Side-chain replacements in a minibinder against a viral protein phosphatase

The target is a protein-serine/threonine phosphatase from a viral metagenome, possibly a single domain of the protein.

Target sequence: MSTPAWVYPNICLGAGASLTPFFVATNRVTHVINCAYRENSPAWFQQTHPSRYAQLDAHDDVRVKILDWYPAFETAMRTFLRAPNAVVFVHCQAGINRSAFLLLYFMCKNFGLDFPTLLAAVRKQRPQICQNLAFMQEVTEALKAPKAPKAST

Starting binder sequence: MIEAEFRLVSAFEKKDEKEIDRVASKLSPEEKEVVIERVERWARRMFGDAAIEPLKEFRRRVEEN

Backbone model:
């Protein structure tokens, strides 16, 4: 099983297969964001904790824009992080592209972090992340753009 | 508290001491302890030993506001 990466002390990134009862109990995971399809997440968590599970159905394809799913990702993450003692596990199928790009973009937008620096640090834990070059270009370009109006948020 | 935590992490990385003071002054003692512990764990993982002195100053400022 590939090594999950802790992007923040209470935010973890990995493959859907890592979501076992043992993993959840050991790491005190409280919420799950599945960036991919229903079959990519083990059923037991969503069956026992449906209010703590979100599913985005993002595609991993060079022809799509991963940030089309970012508004749903941000809503789920912000909602889950408001819970006391929240520990959020973020995954897609392999934990390489969809979940990694959405999570790292969230971190840069909300924590004000430098994307290349963050990527290098997270790759020390999970070297295989962020392989889709189209997603890489999309995310990099989006982080250069002026932020939407900040006074209304 | 989540918005305050985002601002504090950004302010720590940018070494923006005024923003640290401003945001910390709005946190309860319990919220301060949670944020300090998480920022310290995160910064040590991200920056290693280079984070030691900046984290001492960060903790001092957050605790004292």
């Amino acid at each position: 099983m590939s090594t999950p990466a802790w992007v923040y002390p209470n935010i973890c990134l990995g493959a859907g297969a890592s979501l076992t009862p043992f993993f959840v109990a050991t790491n005190r995971v409280t919420h799950v964001i599945n960036c991919a399809y229903r079959e990519n997440s083990p059923a037991w968590f969503q069956q026992t904790h449906p209010s703590r599970y979100a599913q985005l159905d993002a595609h991993d394809d060079v022809r799509v824009k991963i940030l089309d799913w970012y508004p749903a990702f941000e809503t789920a993450m912000r909602t889950f992080l408001r819970a006391p003692n929240a520990v959020v596990f973020v995954h897609c199928q392999a934990g390489i592209n969809r979940s990694a790009f959405l999570l790292l973009y969230f971190m840069c937008k909300n924590f004000g972090l430098d994307f290349p620096t963050l990527l290098a640090a997270v790759r020390k834990q999970r070297p295989q992340i962020c392989q889709n070059l189209a997603f890489m270009q999309e995310v990099t370009e989006a982080l250069k753009a002026p932020k939407a109006p900040k006074a209304s948020t | 508290m989540i918005e305050a935590e985002f601002r504090l992490v950004s302010a720590f990385e940018k070494k923006d001491e005024k923003e640290i003071d401003r945001v910390a002054s709005k946190l309860s003692p319990e919220e301060k302890e949670v944020v300090i512990e998480r920022v310290e764990r995160w910064a040590r993982r991200m920056f290693g030993d280079a984070a030691i002195e900046p984290l001492k100053e960060f903790r001092r400022r957050v605790e004292e506001n």

All structures and outcomes described here are predictions, and none rests on a binding measurement.

1. The first mutant of the binder is Glu13Leu/Lys14Asn/Met46Phe. In the parent sequence, Glu13 lies against target Leu113, Lys14 grazes target Gly112, and Met46 rests on target Ala121. The mutant ranks about the same, and the parent is kept. Leu13 still meets target Leu113, Asn14 has no lasting partner, and Phe46 spreads across target Val7, Leu118, Ala121 and Val122. This wider nonpolar contact brings no evident net benefit.

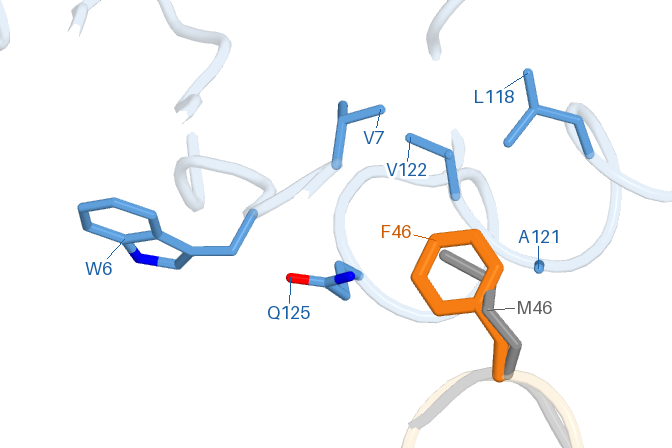
Met46Phe near target Val7, Leu118, Ala121 and Val122, with the old side chain gray, the new one orange and target residues blue. These views use one predicted model apiece and draw its polar contacts as dashes; the text follows the consensus of the predictions, so the two can differ.

2. Glu5Arg/Val9Leu/Ser10Asp alters the binder's first helix, where Glu5 hydrogen-bonds to target Tyr8, Val9 contacts target Tyr8 and Phe111, and Ser10 brushes target Phe111 and Gly112. By the model, this mutant is far less likely to bind. It has no reliable placement on the target. Charge reversal, added bulk or a new carboxylate near a nonpolar surface could each be responsible.

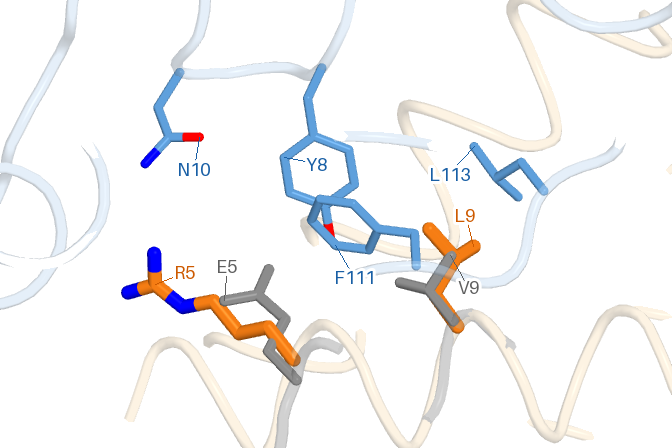
Val9Leu and Glu5Arg, overlaid on the parent pose, beside target Tyr8, Asn10, Phe111 and Leu113.

3. Glu13Lys/Arg41Lys replaces the binder residues lying against target Leu113 and Pro9, respectively. The ranking is essentially unchanged, so the parent stays. Both lysines retain those contacts, probably through their long aliphatic stems. Binder Arg45 loses its hydrogen bond to target Gln125, which suggests that this bond matters little.

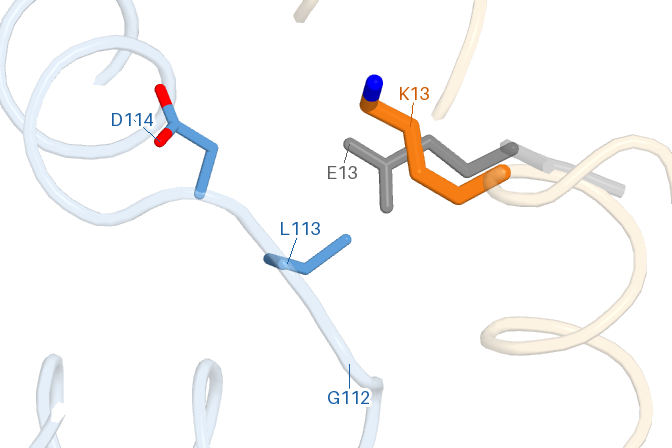
Glu13Lys beside target Gly112, Leu113 and Asp114.

4. In Phe6Lys/Arg38Lys/Arg41Thr/Arg45Ala, the original Phe6 sits among target Arg78, Phe106, Asn110 and Phe111. Of the binder's arginines, Arg38 touches target Tyr8, Pro9 and Asn10, Arg41 target Pro9, and Arg45 target Gln125. The mutant ranks far worse. Its pose is uncertain, perhaps because both contacting helices are disturbed at once, and no single replacement can be blamed.

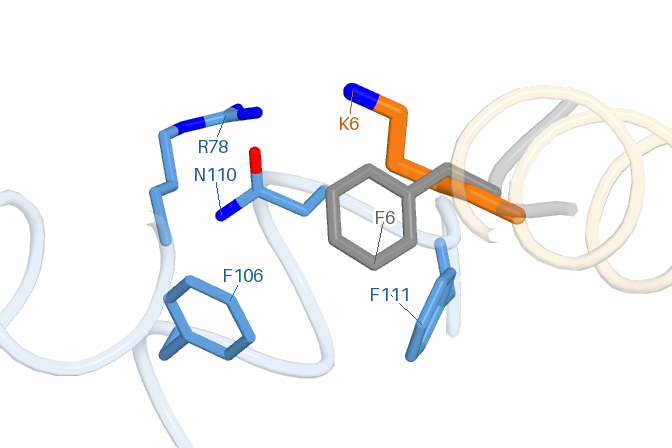
Phe6Lys among target Arg78, Phe106, Asn110 and Phe111.

5. Phe6Met/Arg45Gly exchanges the binder's ring beside target Phe106 and Phe111 and removes the side chain that hydrogen-bonds to target Gln125. The mutant ranks better and becomes the parent sequence. Met6 keeps the partners of the phenylalanine, while Gly45 makes no stable contact. Flexible methionine may fit this partly aromatic site more easily, but the two effects cannot be separated.

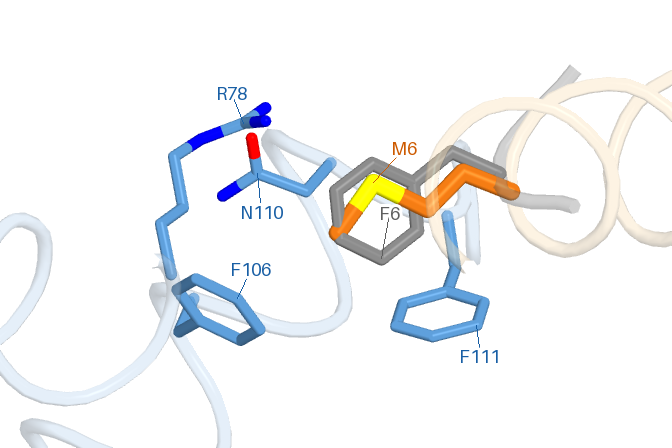
Phe6Met among target Arg78, Phe106, Asn110 and Phe111.

6. Next comes Ile2Pro/Arg41Glu/Met46Asp/Phe47Tyr. Binder Ile2 contacts target Leu81, Arg41 meets target Pro9, Met46 covers target Thr117, Leu118 and Ala121, and Phe47 just reaches target Thr117. Binding is far less likely, by the model. No dependable pose emerges. Carboxylates are costly to bury against nonpolar surfaces, and proline may disturb the start of the first helix.

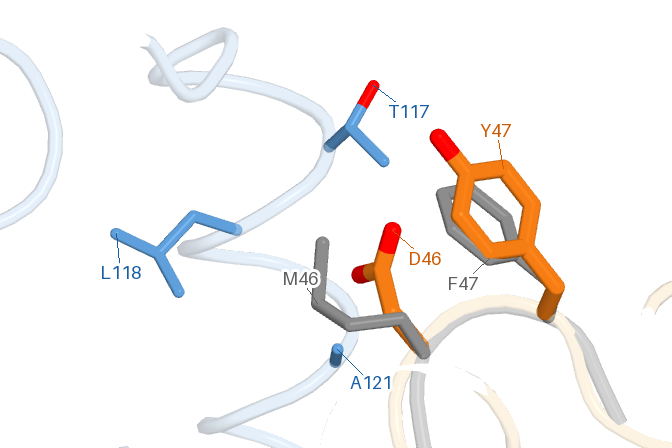
Met46Asp and Phe47Tyr, overlaid on the parent pose, near target Thr117, Leu118 and Ala121.

7. Glu3Ala/Glu13Lys removes two binder carboxylates: Glu3 forms a salt bridge with target Arg78, and Glu13 leans on target Leu113. The pair ranks far worse. Ala3 has no lasting contact, and Lys13 only skims target Leu113. Since Glu13Lys was tolerated in mutant 3, albeit in another background, the lost salt bridge is the likelier cause in this pose.

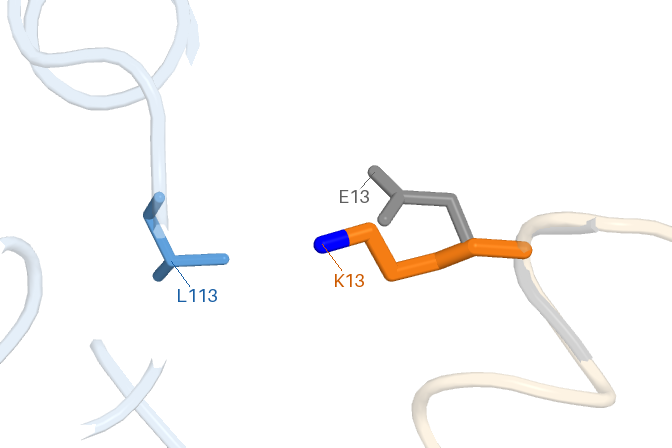
Glu13Lys beside target Leu113, with the parent binder overlaid on the new pose.

8. Glu5Gln/Glu13Asp/Arg38Gln/Arg41Asn changes the binder's Glu5, hydrogen-bonded to target Tyr8, its Glu13, against target Leu113, and its two arginines over target Pro9, of which Arg38 also meets target Tyr8. This mutant ranks far below the parent. The model cannot place it with confidence. The mostly shorter polar side chains may together cover too little of the target.

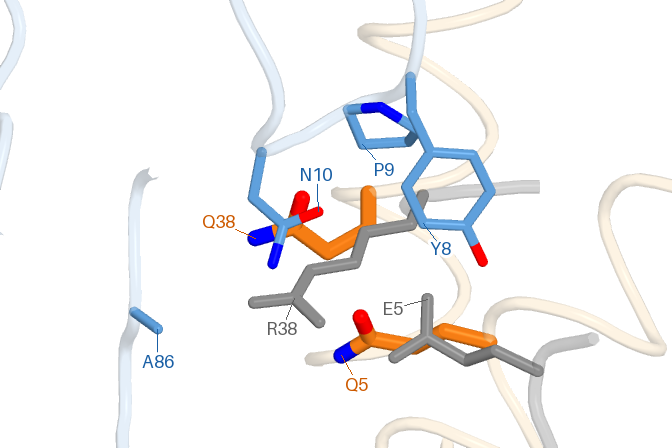
Arg38Gln and Glu5Gln near target Tyr8, Pro9, Asn10 and Ala86.

9. Met6Lys/Arg38Gln acts on binder Met6, in the site around target Phe106 and Phe111, and on Arg38, over target Tyr8 and Pro9. The result ranks worse. The binder shifts, leaving Lys6 against target Phe111 with a backbone hydrogen bond to target Tyr8, and Gln38 on target Pro9. Binder Glu37 gains a salt bridge to target Arg28, but Glu3 loses target Arg78 and Glu5 loses target Tyr8. The new contacts apparently do not repay these losses.

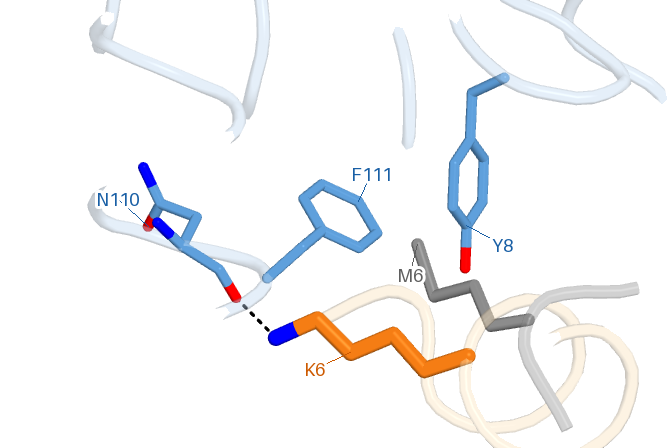
Met6Lys near target Tyr8, Asn110 and Phe111, with the parent binder overlaid on the new pose.

10. Arg38Phe/Gly45Met/Met46Tyr lies wholly in the binder's third helix. Arg38 contacts target Tyr8 and Pro9, Gly45 has no steady partner, and Met46 rests on target Thr117, Leu118 and Ala121. The model rates the mutant much less likely to bind. No credible pose is found, possibly because the combined bulk keeps the helix from seating.

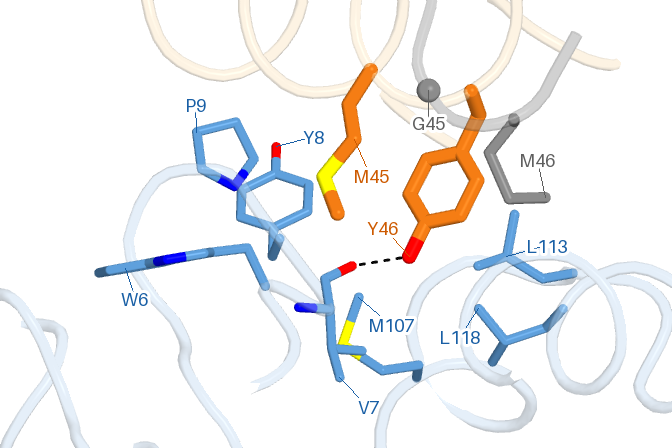
Met46Tyr and Gly45Met near target Trp6, Val7, Tyr8, Pro9, Met107, Leu113 and Leu118.

11. Glu5Leu/Glu17Pro/Arg38Asn replaces binder Glu5, hydrogen-bonded to target Tyr8, Glu17, which has no regular target contact, and Arg38, on target Tyr8 and Pro9. It ranks better and is carried forward as the parent sequence. In a shifted pose, Leu5 lies along target Tyr8, Pro9 and Asn10, and Asn38 touches target Pro9. Binder Met6 trades target Arg78 and Phe106 for Tyr8, binder Val9 gains target Pro9, and the Glu3 salt bridge disappears. Closer nonpolar packing around target Tyr8 and Pro9 may compensate, although no replacement is tested alone.

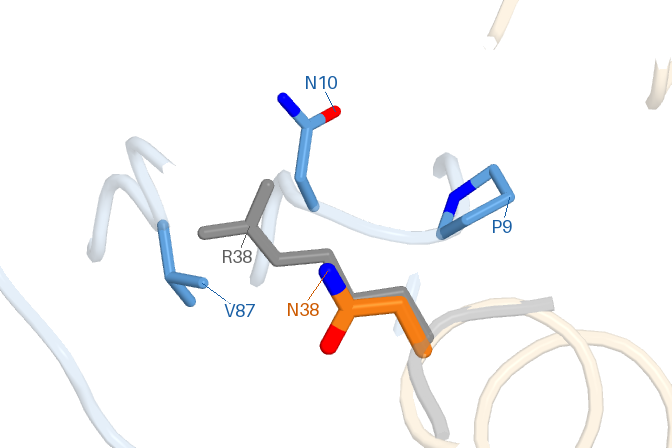
Arg38Asn near target Pro9, Asn10 and Val87, with the previous binder overlaid on the new pose.

12. Leu5Tyr/Arg41Gln concerns binder Leu5, on target Tyr8, Pro9 and Asn10, and Arg41, which now lies on target Trp6 and hydrogen-bonds to the backbone of target Pro9 and Asn27. The mutant ranks far worse. Its placement is unreliable. Glutamine probably cannot match the reach and hydrogen bonding of arginine, and tyrosine may be too bulky.

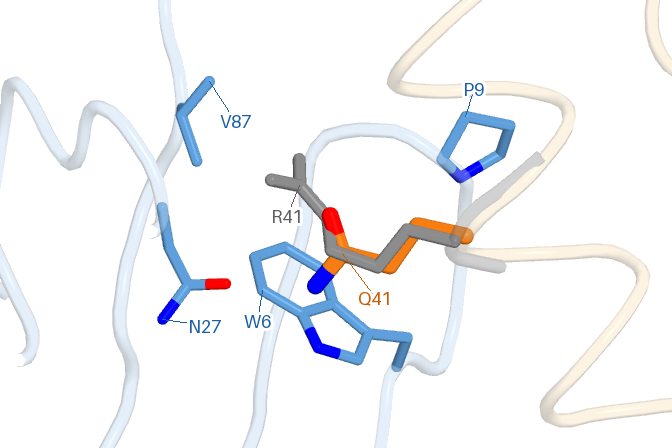
Arg41Gln, overlaid on the parent pose, near target Trp6, Pro9, Asn27 and Val87.

13. In Leu5Phe/Met6Ile/Val34His, the outgoing Leu5 covers target Tyr8 to Asn10, Met6 touches target Tyr8 and Phe111, and Val34 meets target Asn85. By the model, binding becomes far less likely. The binder moves: Phe5 keeps target Tyr8 and Pro9, Ile6 ends up at target Ala121, and His34 has no stable partner. Binder Arg41 and Trp42 lose their hydrogen bonds to the backbone of target Pro9 and Val7, respectively, which plausibly contributes to the decline.

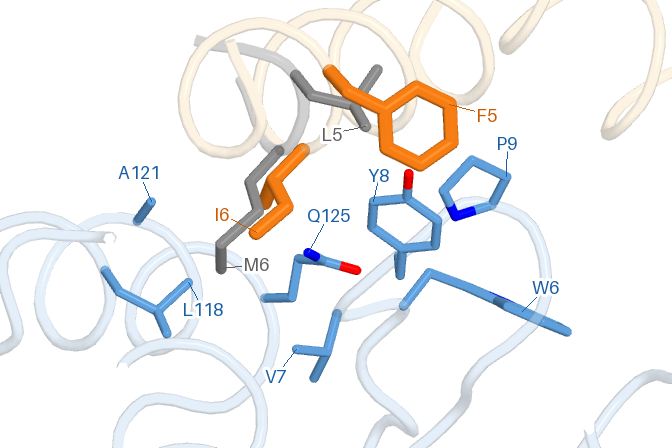
Leu5Phe and Met6Ile near target Tyr8, Pro9 and Ala121, with the parent binder overlaid on the new pose.

14. Met6Ser/Glu33Arg/Val39Ala/Trp42Thr involves binder Met6, on target Tyr8 and Phe111, Glu33, salt-bridged to target Arg28, and Val39, on target Pro9. Binder Trp42 covers target Trp6, Tyr8 and Pro9 and hydrogen-bonds to the target Val7 backbone. A far worse ranking follows. The pose is unresolved, likely because small side chains strip away central packing while Arg33 brings a like charge toward target Arg28.

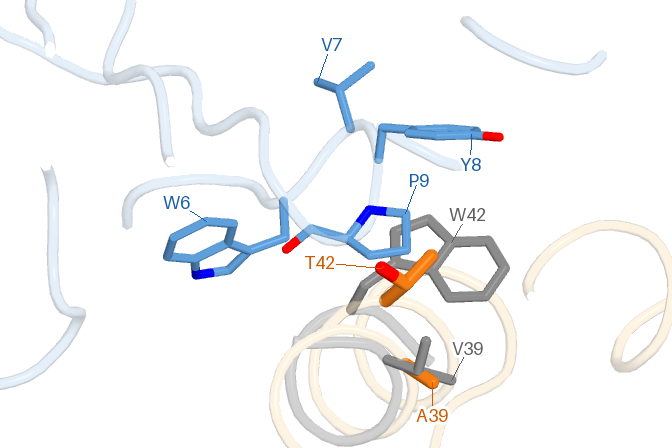
Trp42Thr and Val39Ala, overlaid on the parent pose, beside target Trp6, Val7, Tyr8 and Pro9.

15. Ile2Val/Leu5Trp/Glu31Asp changes binder Ile2, against target Phe111, Leu5, against target Tyr8 to Asn10, and Glu31, at the edge of target Asn85. This mutant ranks far worse than its parent. Val2 and Trp5 keep the same partners, and Asp31 adds a hydrogen bond to target Asn85, so the contacts do not explain the result. Every aromatic replacement at position 5 has, however, accompanied a large decline.

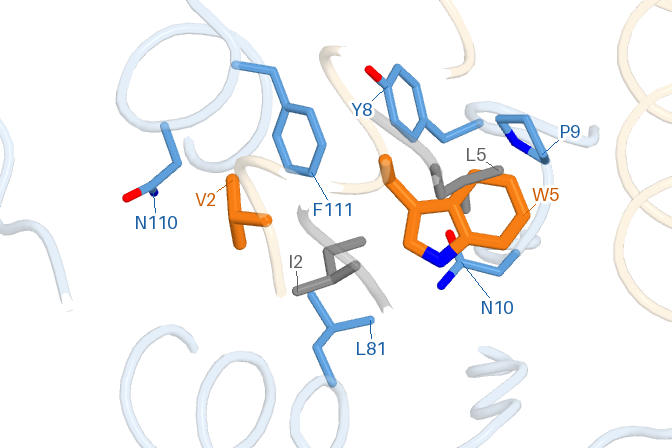
Leu5Trp and Ile2Val near target Tyr8, Pro9, Asn10 and Phe111.

16. Ile2Phe/Met6Lys/Glu37Gln/Val39Ile replaces binder Ile2, on target Phe111, Met6, on target Tyr8 and Phe111, Glu37, salt-bridged to target Arg28, and Val39, on target Pro9. The mutant is more likely to bind, by the model, and becomes the parent sequence. Phe2 reaches target Tyr8, Asn10 and Leu81, Lys6 and Ile39 retain their predecessors' partners, and binder Gln37 and Asn38 hydrogen-bond to target Arg28. Binder Leu5 leaves target Tyr8, and binder Arg41 comes close to the like-charged target Arg28. The new ring and hydrogen bonds may outweigh these costs. Lys6 also occurred in mutants 4 and 9, so its value probably depends on context.

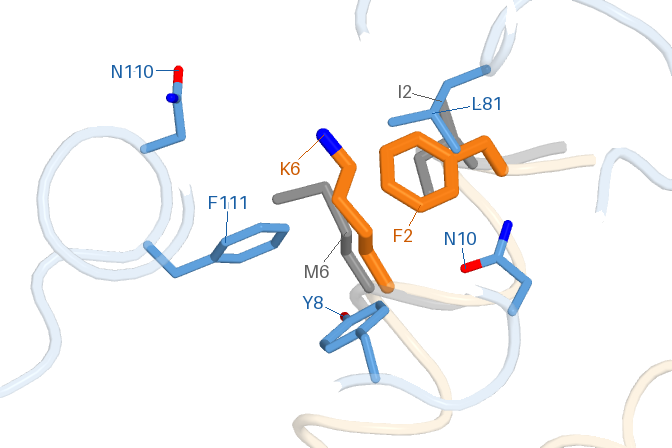
Ile2Phe and Met6Lys near target Tyr8, Asn10, Leu81 and Phe111.

17. Phe2Leu/Asn38Arg exchanges the binder's ring on target Tyr8, Asn10 and Leu81, along with the amide that touches target Pro9 and hydrogen-bonds to target Arg28. The mutant ranks worse. Leu2 only brushes target Asn10 and Leu81. Arg38 keeps target Pro9 and bonds to the target Asn85 backbone, but neither it nor binder Gln37 bonds to target Arg28. Reduced packing and the lost hydrogen bonds may both contribute.

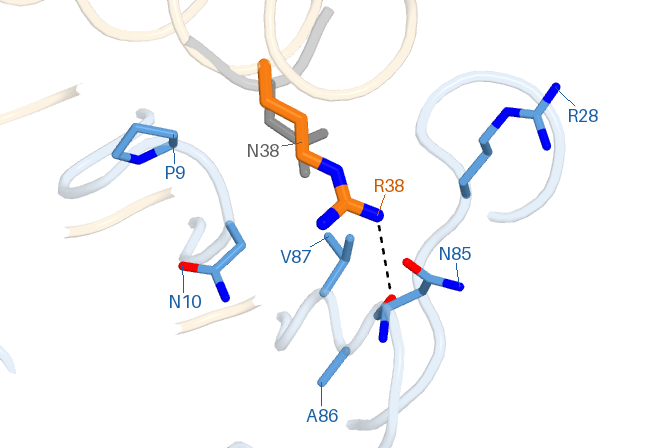
Asn38Arg near target Pro9, Asn10, Arg28 and Asn85.

The best design overall is mutant 16, which ranks far better than the starting binder and has a confidently predicted interface. Relative to the start, it carries Ile2Phe/Glu5Leu/Phe6Lys/Glu17Pro/Glu37Gln/Arg38Asn/Val39Ile/Arg45Gly.

Final binder sequence: MFEALKRLVSAFEKKDPKEIDRVASKLSPEEKEVVIQNIERWARGMFGDAAIEPLKEFRRRVEEN

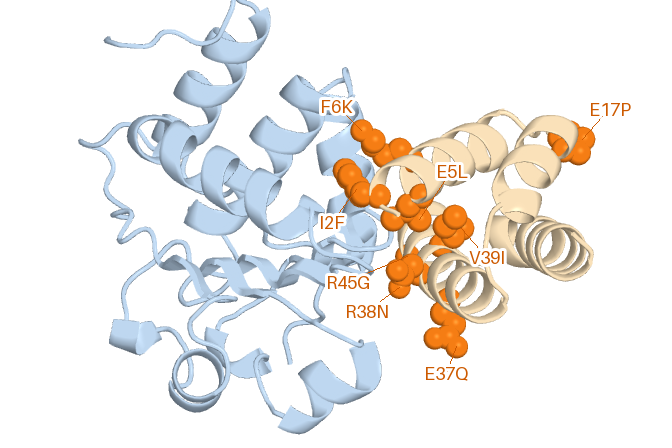
The whole final complex, with the target pale blue, the binder pale orange and side chains that differ from the start as orange spheres.

The predictions favor a binder that encloses target Trp6 to Asn10, especially Tyr8 and Pro9, between two helices. On the binder's first helix, they favor an aromatic ring at position 2 reaching target Leu81, leucine at 5, valine at 9, and a long, unbranched side chain at 6 against target Tyr8 and Phe111. On its third helix, they favor neutral amides at 37 and 38 facing target Arg28, an aliphatic residue at 39 on target Pro9, and methionine at 46 on target Ala121. Binder Arg41 and Trp42 combine packing with hydrogen bonds to the target backbone and appear worth preserving, whereas Arg45 is dispensable.

The predictions disfavor aromatic residues at binder position 5, shorter or acidic residues at 41, serine or isoleucine at 6, aspartate or tyrosine at 46, and shrinking Trp42 and its neighbors. Because every mutant combines several replacements, these preferences remain inferences, and additional contacts alone do not guarantee a better ranking.